Notebook: an antibody Fv against a PilZ domain from Zooshikella

The target is a PilZ domain-containing protein from Zooshikella; domains of this family are best known for binding the bacterial messenger cyclic di-GMP. The binder is an antibody Fv, a heavy-chain and a light-chain variable domain. The chemical problem is a mixed surface: greasy and aromatic side chains lie on strands, with charged residues close by and polar, proline-containing loops at the edges. A binder has to cover the greasy part without stranding charge, and still satisfy the polar rim. Every structure and every outcome here is computed, not measured, and any of them may be mistaken.

Target, PilZ domain-containing protein: MNDRRKEQRISIAQPLEVYDVHTEHKLGSLVDLSYSGFMLLTTQSISPSRIFQCRLHLTDVPKEERTLNLGVECLWATPSNAPTLFWAGFHIIDISESAQSALEQFIDAHSEAYQTSESNS

Starting binder, heavy-chain and light-chain: VH: QVQLVQSGAEVKKPGASVKVSCRASGYTVAGHQNSWVRQAPGQGLEWMGWIWALYDIIDYSQKLQGRVTMTTDTSTNTVYMELRTLQSDDTAVYYCARNPLPPFSSPGPEGMDVWGQGTTVTVSS VL: DVVMTQSPLSLPVTLGQPASISCRSSQSLLQPNGNTSLNWFQQGPGQSPRRLIYKVSDRTSGVPDRFSGSGSGTDFTLKISRVEAEDVGVYYCMQDSHSPSTFGGGTKVEIK

Predicted structure:
């Protein structure tokens, strides 16, 4: 089902960074990724509801599709159990069709069973 | 499906070092925090630290700072813990454990969900 | 560091009866987003620890529903609604809300 694909997440096995397009600073390091959102490890606490224009550089996809431009909204942030670091969850709210296709291709190529959420049955 | 298999028991003399291995299957060790916890005979659990190799982040307990080193080998999907300058009170069972990533729907740290079988280290003169 | 205090240290129980274990923290475990990272582990005789409960009240997959967790702030409880023989062992609480993670001292559960 579409909702099950949307909830399907992959954990990251190689370093992938997300940059804030406006400031050109690293927003955070990618921890997991799905068709509709991602979780970052950040050095700053990000306020929920903040919106970012982001750039994500993928690996293992054709070069012309490796750079994704995304509009995202921060849904939550919480201190991690790593000192001075936070987990922050983001919802993708703006993405081109070509970027969406590249994102889905990347996820499908790296799909393994991700630890299920409590709502998965 | 997710498993952690540790190296065998070790007997050491004071002043020596020990390096315990923890081989993972069912997940990529570099992409998770992996903790080490020890338990002296008849005692409780003591957190030693964790490593999150993908991000080059390591956090050691203050008590062990300077004597402990945690590393990973991505080619074998293995985490290592080395404890140096062993004393008799380092006699313990040493466990590796995975810290899961929180699900997106329920943010926040979750405790170690998969544990290795333990490695007994005995330090005696 | 956050100090975690368990009581009782030893808990003799009768098969089929309820049991309760208390865990208190030296500071609030409530995080800014409203979550509380308080875990319960069981260690059977000669076994590795296994996680029973995380985030105060969530059961790990495969843990029987006779185990339940509750509490908030600094006070937390693990309950076993009907003790079975396999429930013997030592129970530990652990907090992850503050760095570093810290364990309680343990509660030994044994059958009378």
């Amino acid at each position: 089902m579409n909702d099950r694909r949307k909830e399907q997440r992959i954990s990251i096995a190689q370093p992938l960074e997300v940059y804030d397009v406006h400031t050109e600073h690293k927003l955070g390091s990618l921890v997991d990724l799905s068709y509709s959102g991602f979780m970052l490890l950040t050095t700053q606490s990000i306020s929920p509801s903040r919106i970012f224009q982001c750039r994500l550089h993928l690996t293992d996809v054709p070069k012309e599709e490796r750079t994704l431009n995304l509009g995202v909204e921060c849904l939550w942030a919480t201190p991690s159990n790593a000192p001075t670091l936070f987990w922050a969850g983001f919802h993708i709210i703006d993405i081109s069709e070509s970027a969406q296709s590249a994102l889905e291709q990347f996820i499908d190529a790296h799909s393994e069973a991700y630890q299920t959420s409590e709502s998965n049955s | 499906q997710v498993q952690l298999v540790q190296s065998g028991a070790e007997v050491k003399k004071p002043g020596a070092s020990v390096k315990v291995s923890c081989r993972a299957s069912g997940y990529t060790v570099a992409g998770h925090q992996n903790s080490w916890v020890r338990q002296a005979p008849g005692q409780g659990l003591e957190w030693m630290g964790w490593i999150w190799a993908l991000y080059d982040i390591i956090d050691y307990s203050q008590k062990l700072q300077g004597r402990v080193t945690m590393t990973t080998d991505t080619s074998t999907n293995t985490v290592y813990m080395e404890l140096r300058t062993l004393q008799s009170d380092d006699t313990a069972v040493y466990y590796c454990a995975r810290n899961p990533l929180p699900p997106f729907s329920s943010p926040g740290p979750e405790g170690m969900d998969v544990w290795g079988q333990g490695t007994t280290v005995t330090v005696s003169s | 560091d956050v100090v975690m205090t368990q009581s009782p240290l030893s808990l003799p129980v009768t098969l089929g009866q309820p049991a309760s274990i208390s865990c208190r923290s030296s500071q609030s475990l409530l995080q800014p987003n409203g979550n509380t990272s308080l875990n319960w582990f069981q260690q059977g005789p000669g076994q590795s620890p296994r996680r029973l409960i995380y985030k105060v009240s969530d059961r790990t997959s495969g843990v029987p529903d006779r185990f339940s967790g509750s509490g908030s702030g600094t006070d937390f409880t693990l309950k076993i609604s009907r003790v079975e023989a396999e429930d013997v062992g030592v129970y530990y609480c652990m907090q992850d809300s503050h760095s570093p993670s810290t364990f309680g001292g343990g509660t030994k559960v044994e059958i009378k």

Numbers run sequentially along each chain, not by an antibody scheme. On the target, V31, F38, M39, L41, L75, W76, W87 and F90 form the greasy centre, R9 and D32 bring charge, and the loops around I12–P15 and N81–P83 make the rim. In the starting model, heavy-chain CDR-H3 covers the centre with P102 and F104, CDR-H2 reaches both loops, and light-chain CDR-L1 touches T78 and P79.

The first mutant carries three swaps, heavy-chain L54Q with light-chain Q31L and S99D. When they are introduced into the working design, predicted binding declines sharply. In CDR-H2, L54 lies against I12, A13, Q14 and P15 of the target; light-chain Q31 is only near T78 and P79, and S99 only near N81 and P83. The mutant yields no pose reliable enough to read new contacts from. Polar glutamine may suit the I12–P15 patch less than leucine, but the three swaps are not separated. The starting binder remains the working design.

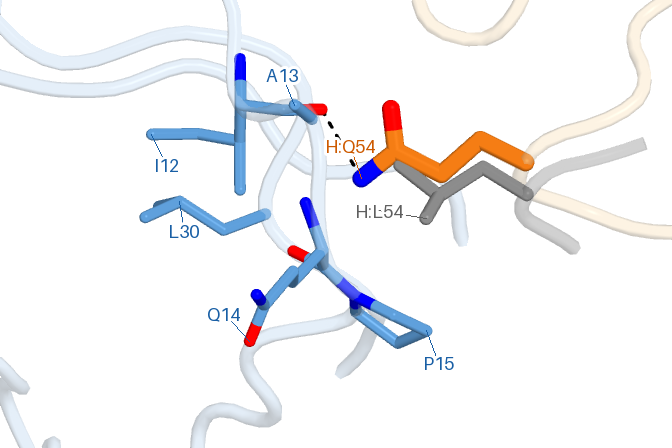
Heavy-chain L54Q, with the old side chain in gray, the new one in orange and target residues I12, A13, Q14, P15 and L30 in blue. In every panel, a dashed line is a polar contact in that particular model; some don't hold up in repeat predictions, and the text doesn't count them.

Next is heavy-chain Y55D in CDR-H2. When it is applied, contact with the target should persist essentially unchanged in strength. Y55 packs on S29 and its side chain hydrogen-bonds to the backbone of L30. D55 instead forms a salt bridge with K26 and a hydrogen bond to S29, while the binder shifts and loses L54's contact with I12 and D59's with P83. The new charge pairing plausibly offsets those losses. The swap is not carried forward.

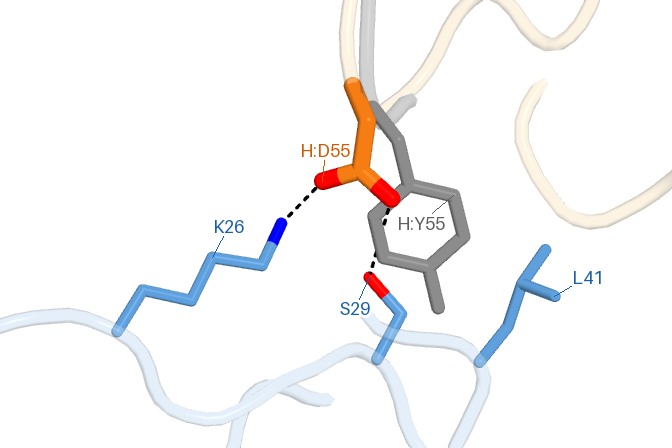
Heavy-chain Y55D near target residues K26, S29 and L41, with the old binder laid onto the new pose.

For heavy-chain P102F, in CDR-H3, the model expects binding to rise. Both P102 and F102 pack on M39 and W87, but the larger aromatic ring probably offers these greasy residues more surface. The pose moves too: Y55 now reaches P15 and V31, and L101 trades V31 for R9, while F104 loses its backbone hydrogen bond to W76. F102 enters the working design.

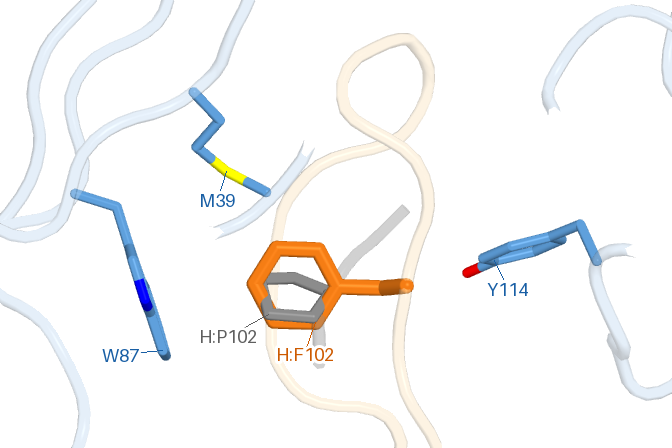
Heavy-chain P102F beside target residues M39, W87 and Y114.

Light-chain S61I, in CDR-L2, compared with the working design, is predicted to preserve affinity for the target. S61 only skirts S119 and S121, near the end of the target chain; I61 packs on E118. A greasy side chain against a charged one probably gains little. F104's backbone hydrogen bond to W76 also returns, without a predicted benefit. S61 stays.

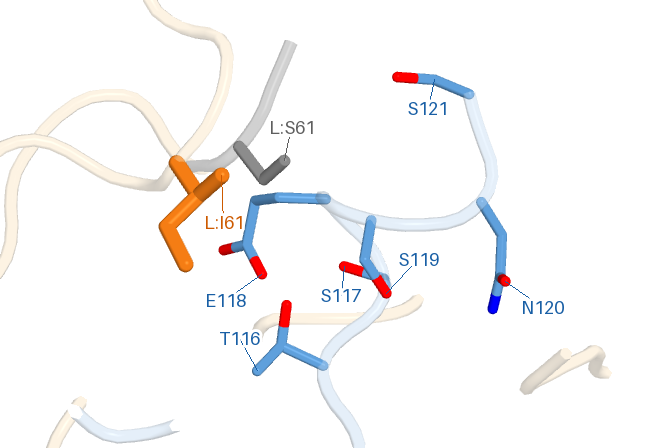
Light-chain S61I near target residues T116, S117, E118, S119, N120 and S121.

Entry — heavy-chain P109E, binder against the target: a predicted steep regression from the working design. P109, late in CDR-H3, packs on N81 of the target and sits near W87. With E109 the model finds no dependable placement for the binder. Glutamate brings a negative charge to a spot where neither neighbour offers a positive one, which is a likely reason. P109 stays.

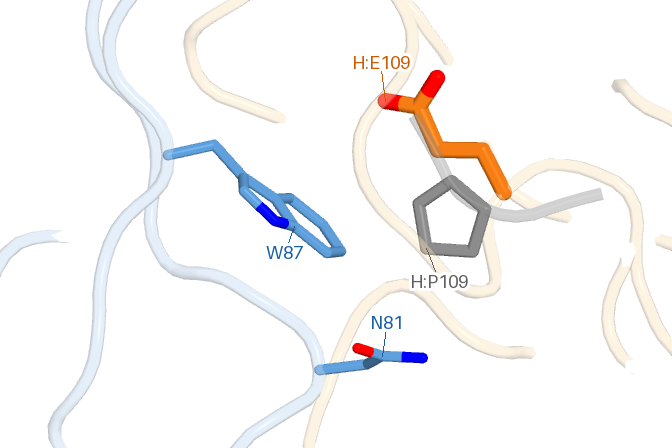
Heavy-chain P109E near target residues N81 and W87, with the mutant laid onto the earlier design's pose.

When heavy-chain Q33R is introduced into the working design, predicted binding falls a long way. Q33, in CDR-H1, hydrogen-bonds to N81. For R33 no trustworthy arrangement emerges, so its contacts cannot be read. Arginine is longer and positively charged, and neutral N81 gives that charge no opposite partner, a plausible cause. The working design keeps Q33.

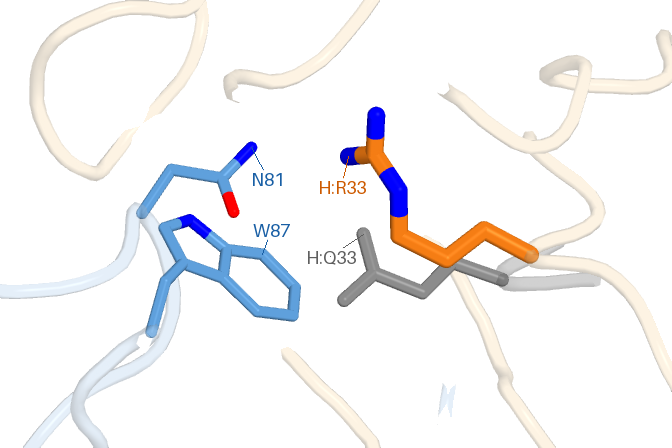
Heavy-chain Q33R near target residues N81 and W87.

The next mutant combines heavy-chain I57D with light-chain Y54N and T60R. When all three are applied, contact with the target should weaken severely. I57, in CDR-H2, packs on L85; light-chain Y54, in the framework, and T60, in CDR-L2, have no lasting contact with the target. The mutant's pose is too uncertain to interpret. Charged aspartate is a poor match for greasy L85, which may contribute, but the result belongs to the group. None of the three is kept.

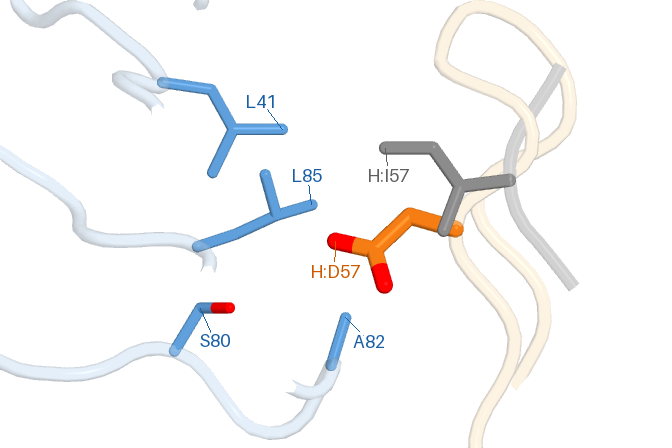
Heavy-chain I57D near target residues L41, S80, A82 and L85.

For heavy-chain F104I, in CDR-H3, the model expects binding to hold. F104 packs on D32, F38, L75, G89 and F90, with a backbone hydrogen bond to D32. I104 packs on F38, M39 and W76, and that hydrogen bond is gone. Isoleucine is still greasy, so it can plausibly make up in new packing what it gives up. F104 remains in place.

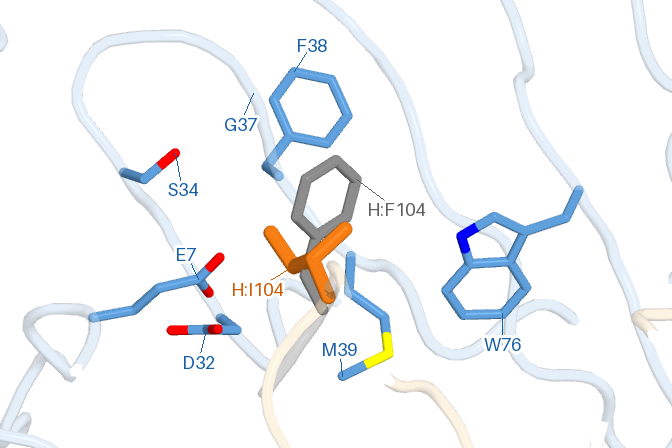
Heavy-chain F104I among target residues E7, D32, S34, G37, F38, M39 and W76.

Heavy-chain F102I, compared with the working design, is predicted to enhance affinity for the target. I102 keeps the packing on M39 and W87. Around it, P103 gains R9, F104 gains G37, and E110 forms a salt bridge with R9, while Y55 loses V31. The new pairing of opposite charges at R9 may explain the gain better than position 102 itself, whose contacts are the same. I102 is carried forward.

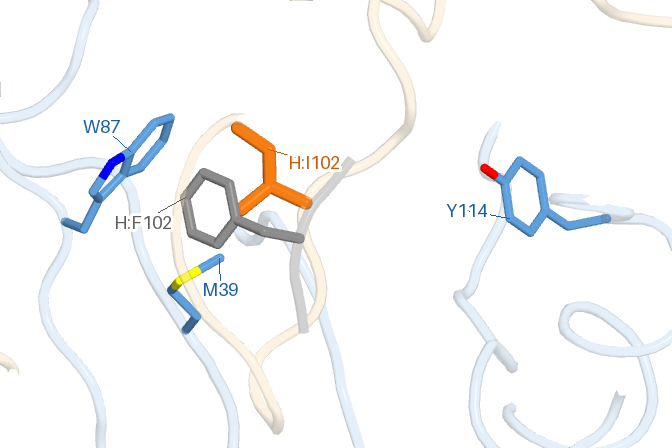
Heavy-chain F102I beside target residues M39, W87 and Y114.

Entry — heavy-chain L54V and P103T with light-chain S61D, binder against the target: a predicted improvement on the working design. V54 gives up I12 but holds A13, Q14 and P15. T103 packs on R9 as P103 does. Light-chain S61 only grazes E118, and D61 has no lasting contact. Elsewhere P107 gains M39 and light-chain Q31 loses a hydrogen bond to T78. These contacts do not show which swap matters, so no single one earns the credit. All three join the working design.

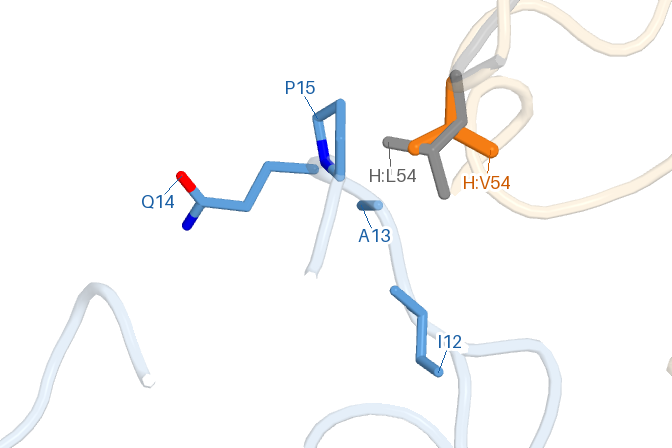
Heavy-chain L54V against target residues I12, A13, Q14 and P15.

When heavy-chain S105V is introduced into the working design, predicted binding holds steady. S105, in CDR-H3, is only loosely near E7, and V105 makes no lasting contact. P109 gains W87 while W52 loses it. A residue this marginal to the interface probably has little to change. S105 stays.

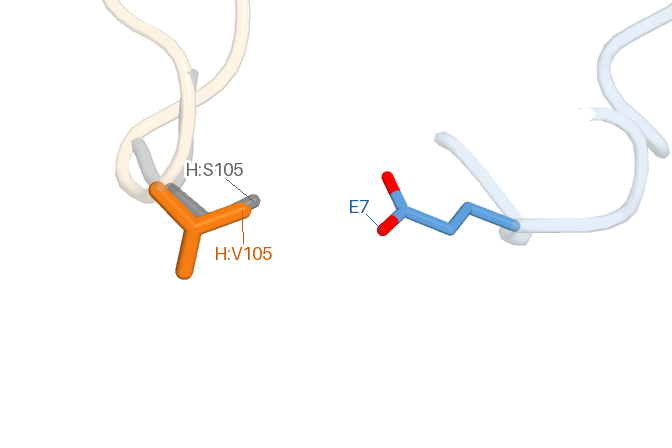
Heavy-chain S105V near target residue E7.

When light-chain D61N is applied, contact with the target should persist at about the same strength. D61 has no steady partner; N61 packs on Q115 and T116, and Q31 regains its hydrogen bond to T78. Heavy-chain Y55, however, loses P15. Gains and losses may simply cancel. D61 is retained.

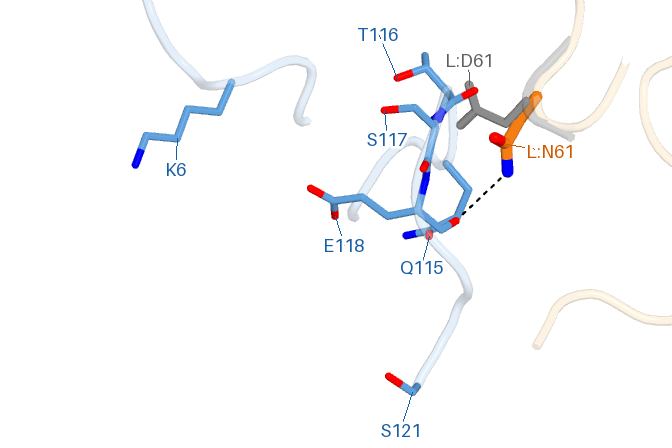
Light-chain D61N near target residues K6, Q115, T116, S117, E118 and S121.

For heavy-chain Y55F, the model expects binding to hold. Y55 packs on P15 and S29, and its side chain hydrogen-bonds to the backbone of L30. Without the hydroxyl, F55 cannot make that bond; it packs on S29, V31 and L41 instead. The extra greasy contact plausibly compensates. Y55 stays.

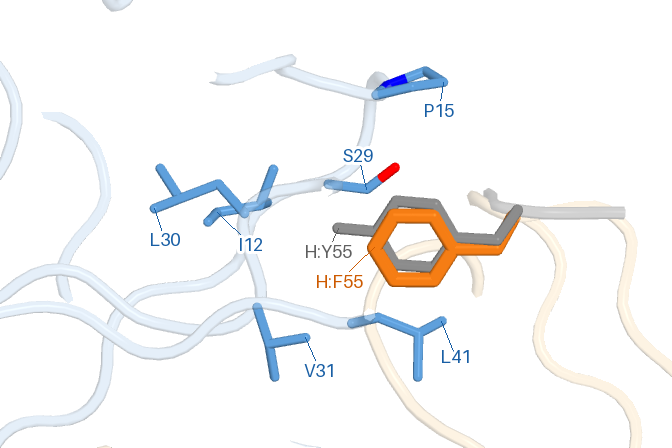
Heavy-chain Y55F among target residues I12, P15, S29, L30, V31 and L41.

Heavy-chain V54L, I102P and E110M together, compared with the working design, are predicted to reduce affinity for the target. L54 exchanges A13 for I12, and P102 keeps M39 and W87 while adding V31. M110 has no steady contact, whereas E110 holds a salt bridge with R9. Uncharged methionine cannot replace that pairing, a possible reason, though the swaps are not isolated. New contacts from H32, R98 and L101 to Y114 do not rescue the mutant. All three swaps are dropped.

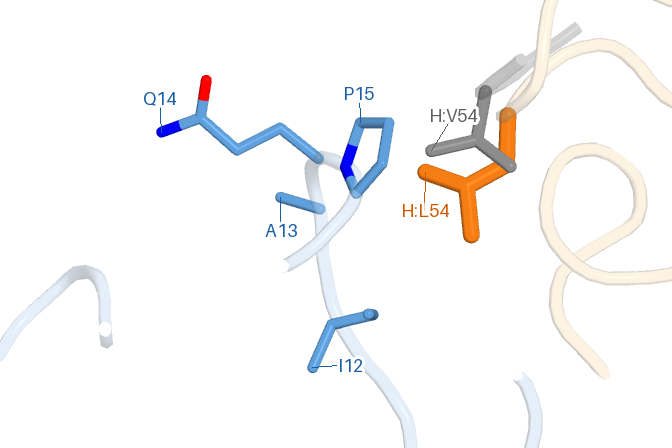
Heavy-chain V54L against target residues I12, A13, Q14 and P15.

Entry — heavy-chain R98Y, binder against the target: a predicted regression from the working design. R98, at the start of CDR-H3, has no steady target contact, and Y98 only comes near Y114. Y55 loses P15, while light-chain S99 gains N81. These small changes do not really explain the decline. R98 stays.

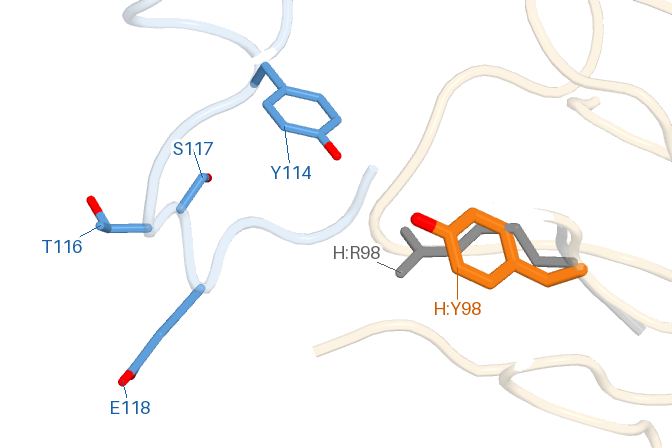
Heavy-chain R98Y near target residues Y114, T116, S117 and E118.

When heavy-chain T28S and L101F are introduced together into the working design, predicted binding declines. T28, in CDR-H1, is only close to A13, and S28 has no lasting contact. L101, in CDR-H3, packs on R9 and S11 and makes a backbone hydrogen bond to R9; F101 keeps only the packing on R9. The bulkier ring may disturb that fit, but T28S is not ruled out as a contributor. Neither swap is kept.

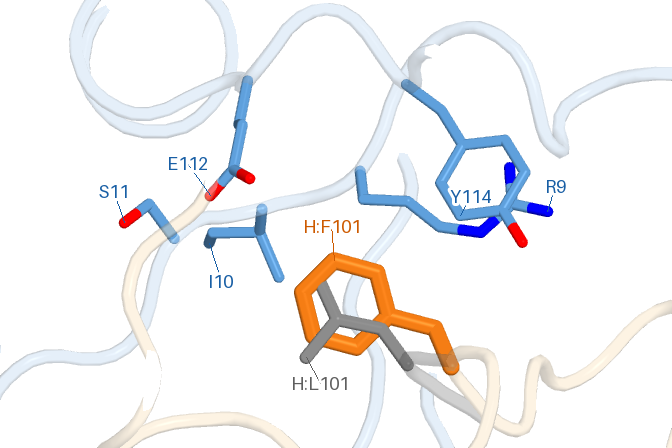
Heavy-chain L101F among target residues R9, I10, S11, E112 and Y114.

The next mutant pairs heavy-chain I102F with light-chain N33A. When both are applied, contact with the target should strengthen. F102 packs on M39 and W87 as I102 does, and adds V31; A33, in CDR-L1, keeps N33's packing on W76 and T78. E110 gains a hydrogen bond to Y114 and light-chain D61 gains Q115, while F104 and P107 lose M39. The aromatic ring's wider greasy contact may help, but the pair is not separated. Both swaps are carried forward.

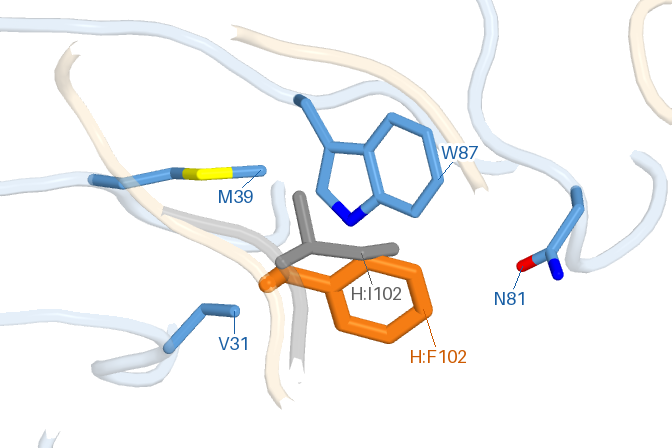
Heavy-chain I102F among target residues V31, M39, N81 and W87.

This last mutant is the overall best, predicted to bind far better than the start. It differs by heavy-chain L54V, P102F and P103T and light-chain N33A and S61D.

Final binder, heavy-chain and light-chain: VH: QVQLVQSGAEVKKPGASVKVSCRASGYTVAGHQNSWVRQAPGQGLEWMGWIWAVYDIIDYSQKLQGRVTMTTDTSTNTVYMELRTLQSDDTAVYYCARNPLFTFSSPGPEGMDVWGQGTTVTVSS VL: DVVMTQSPLSLPVTLGQPASISCRSSQSLLQPAGNTSLNWFQQGPGQSPRRLIYKVSDRTDGVPDRFSGSGSGTDFTLKISRVEAEDVGVYYCMQDSHSPSTFGGGTKVEIK

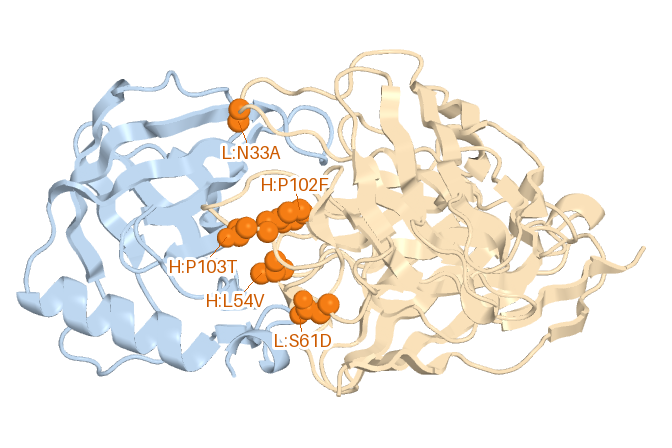
The whole final complex, target in pale blue and binder in pale orange, with the side chains that differ from the start as orange spheres.

The predictions favor a binder whose heavy chain fills the greasy centre. Position 102 wants a sizeable greasy side chain against M39 and W87: phenylalanine and isoleucine both do well, and their order is unsettled because the return to phenylalanine comes with N33A. Position 104 accepts phenylalanine or isoleucine near F38. At the rim, they favor neutral glutamine at 33 and proline at 109, near N81; arginine and glutamate there are each predicted to be very costly on their own. A compact greasy residue, valine, looks suitable at 54 against A13, Q14 and P15, though every swap there comes with others.

Charge looks useful where it has a partner, as with E110 and R9, but that too is only suggested by grouped swaps. Position 55 tolerates tyrosine, phenylalanine or aspartate, and light-chain 61 also seems forgiving. Leucine at 101 and arginine at 98 are best left alone, the first with some doubt and the second without a clear contact to explain it. What to avoid, on these predictions, is unpaired charge beside N81 and W87, and probably polar or charged side chains against the greasy patches at I12–P15 and L85.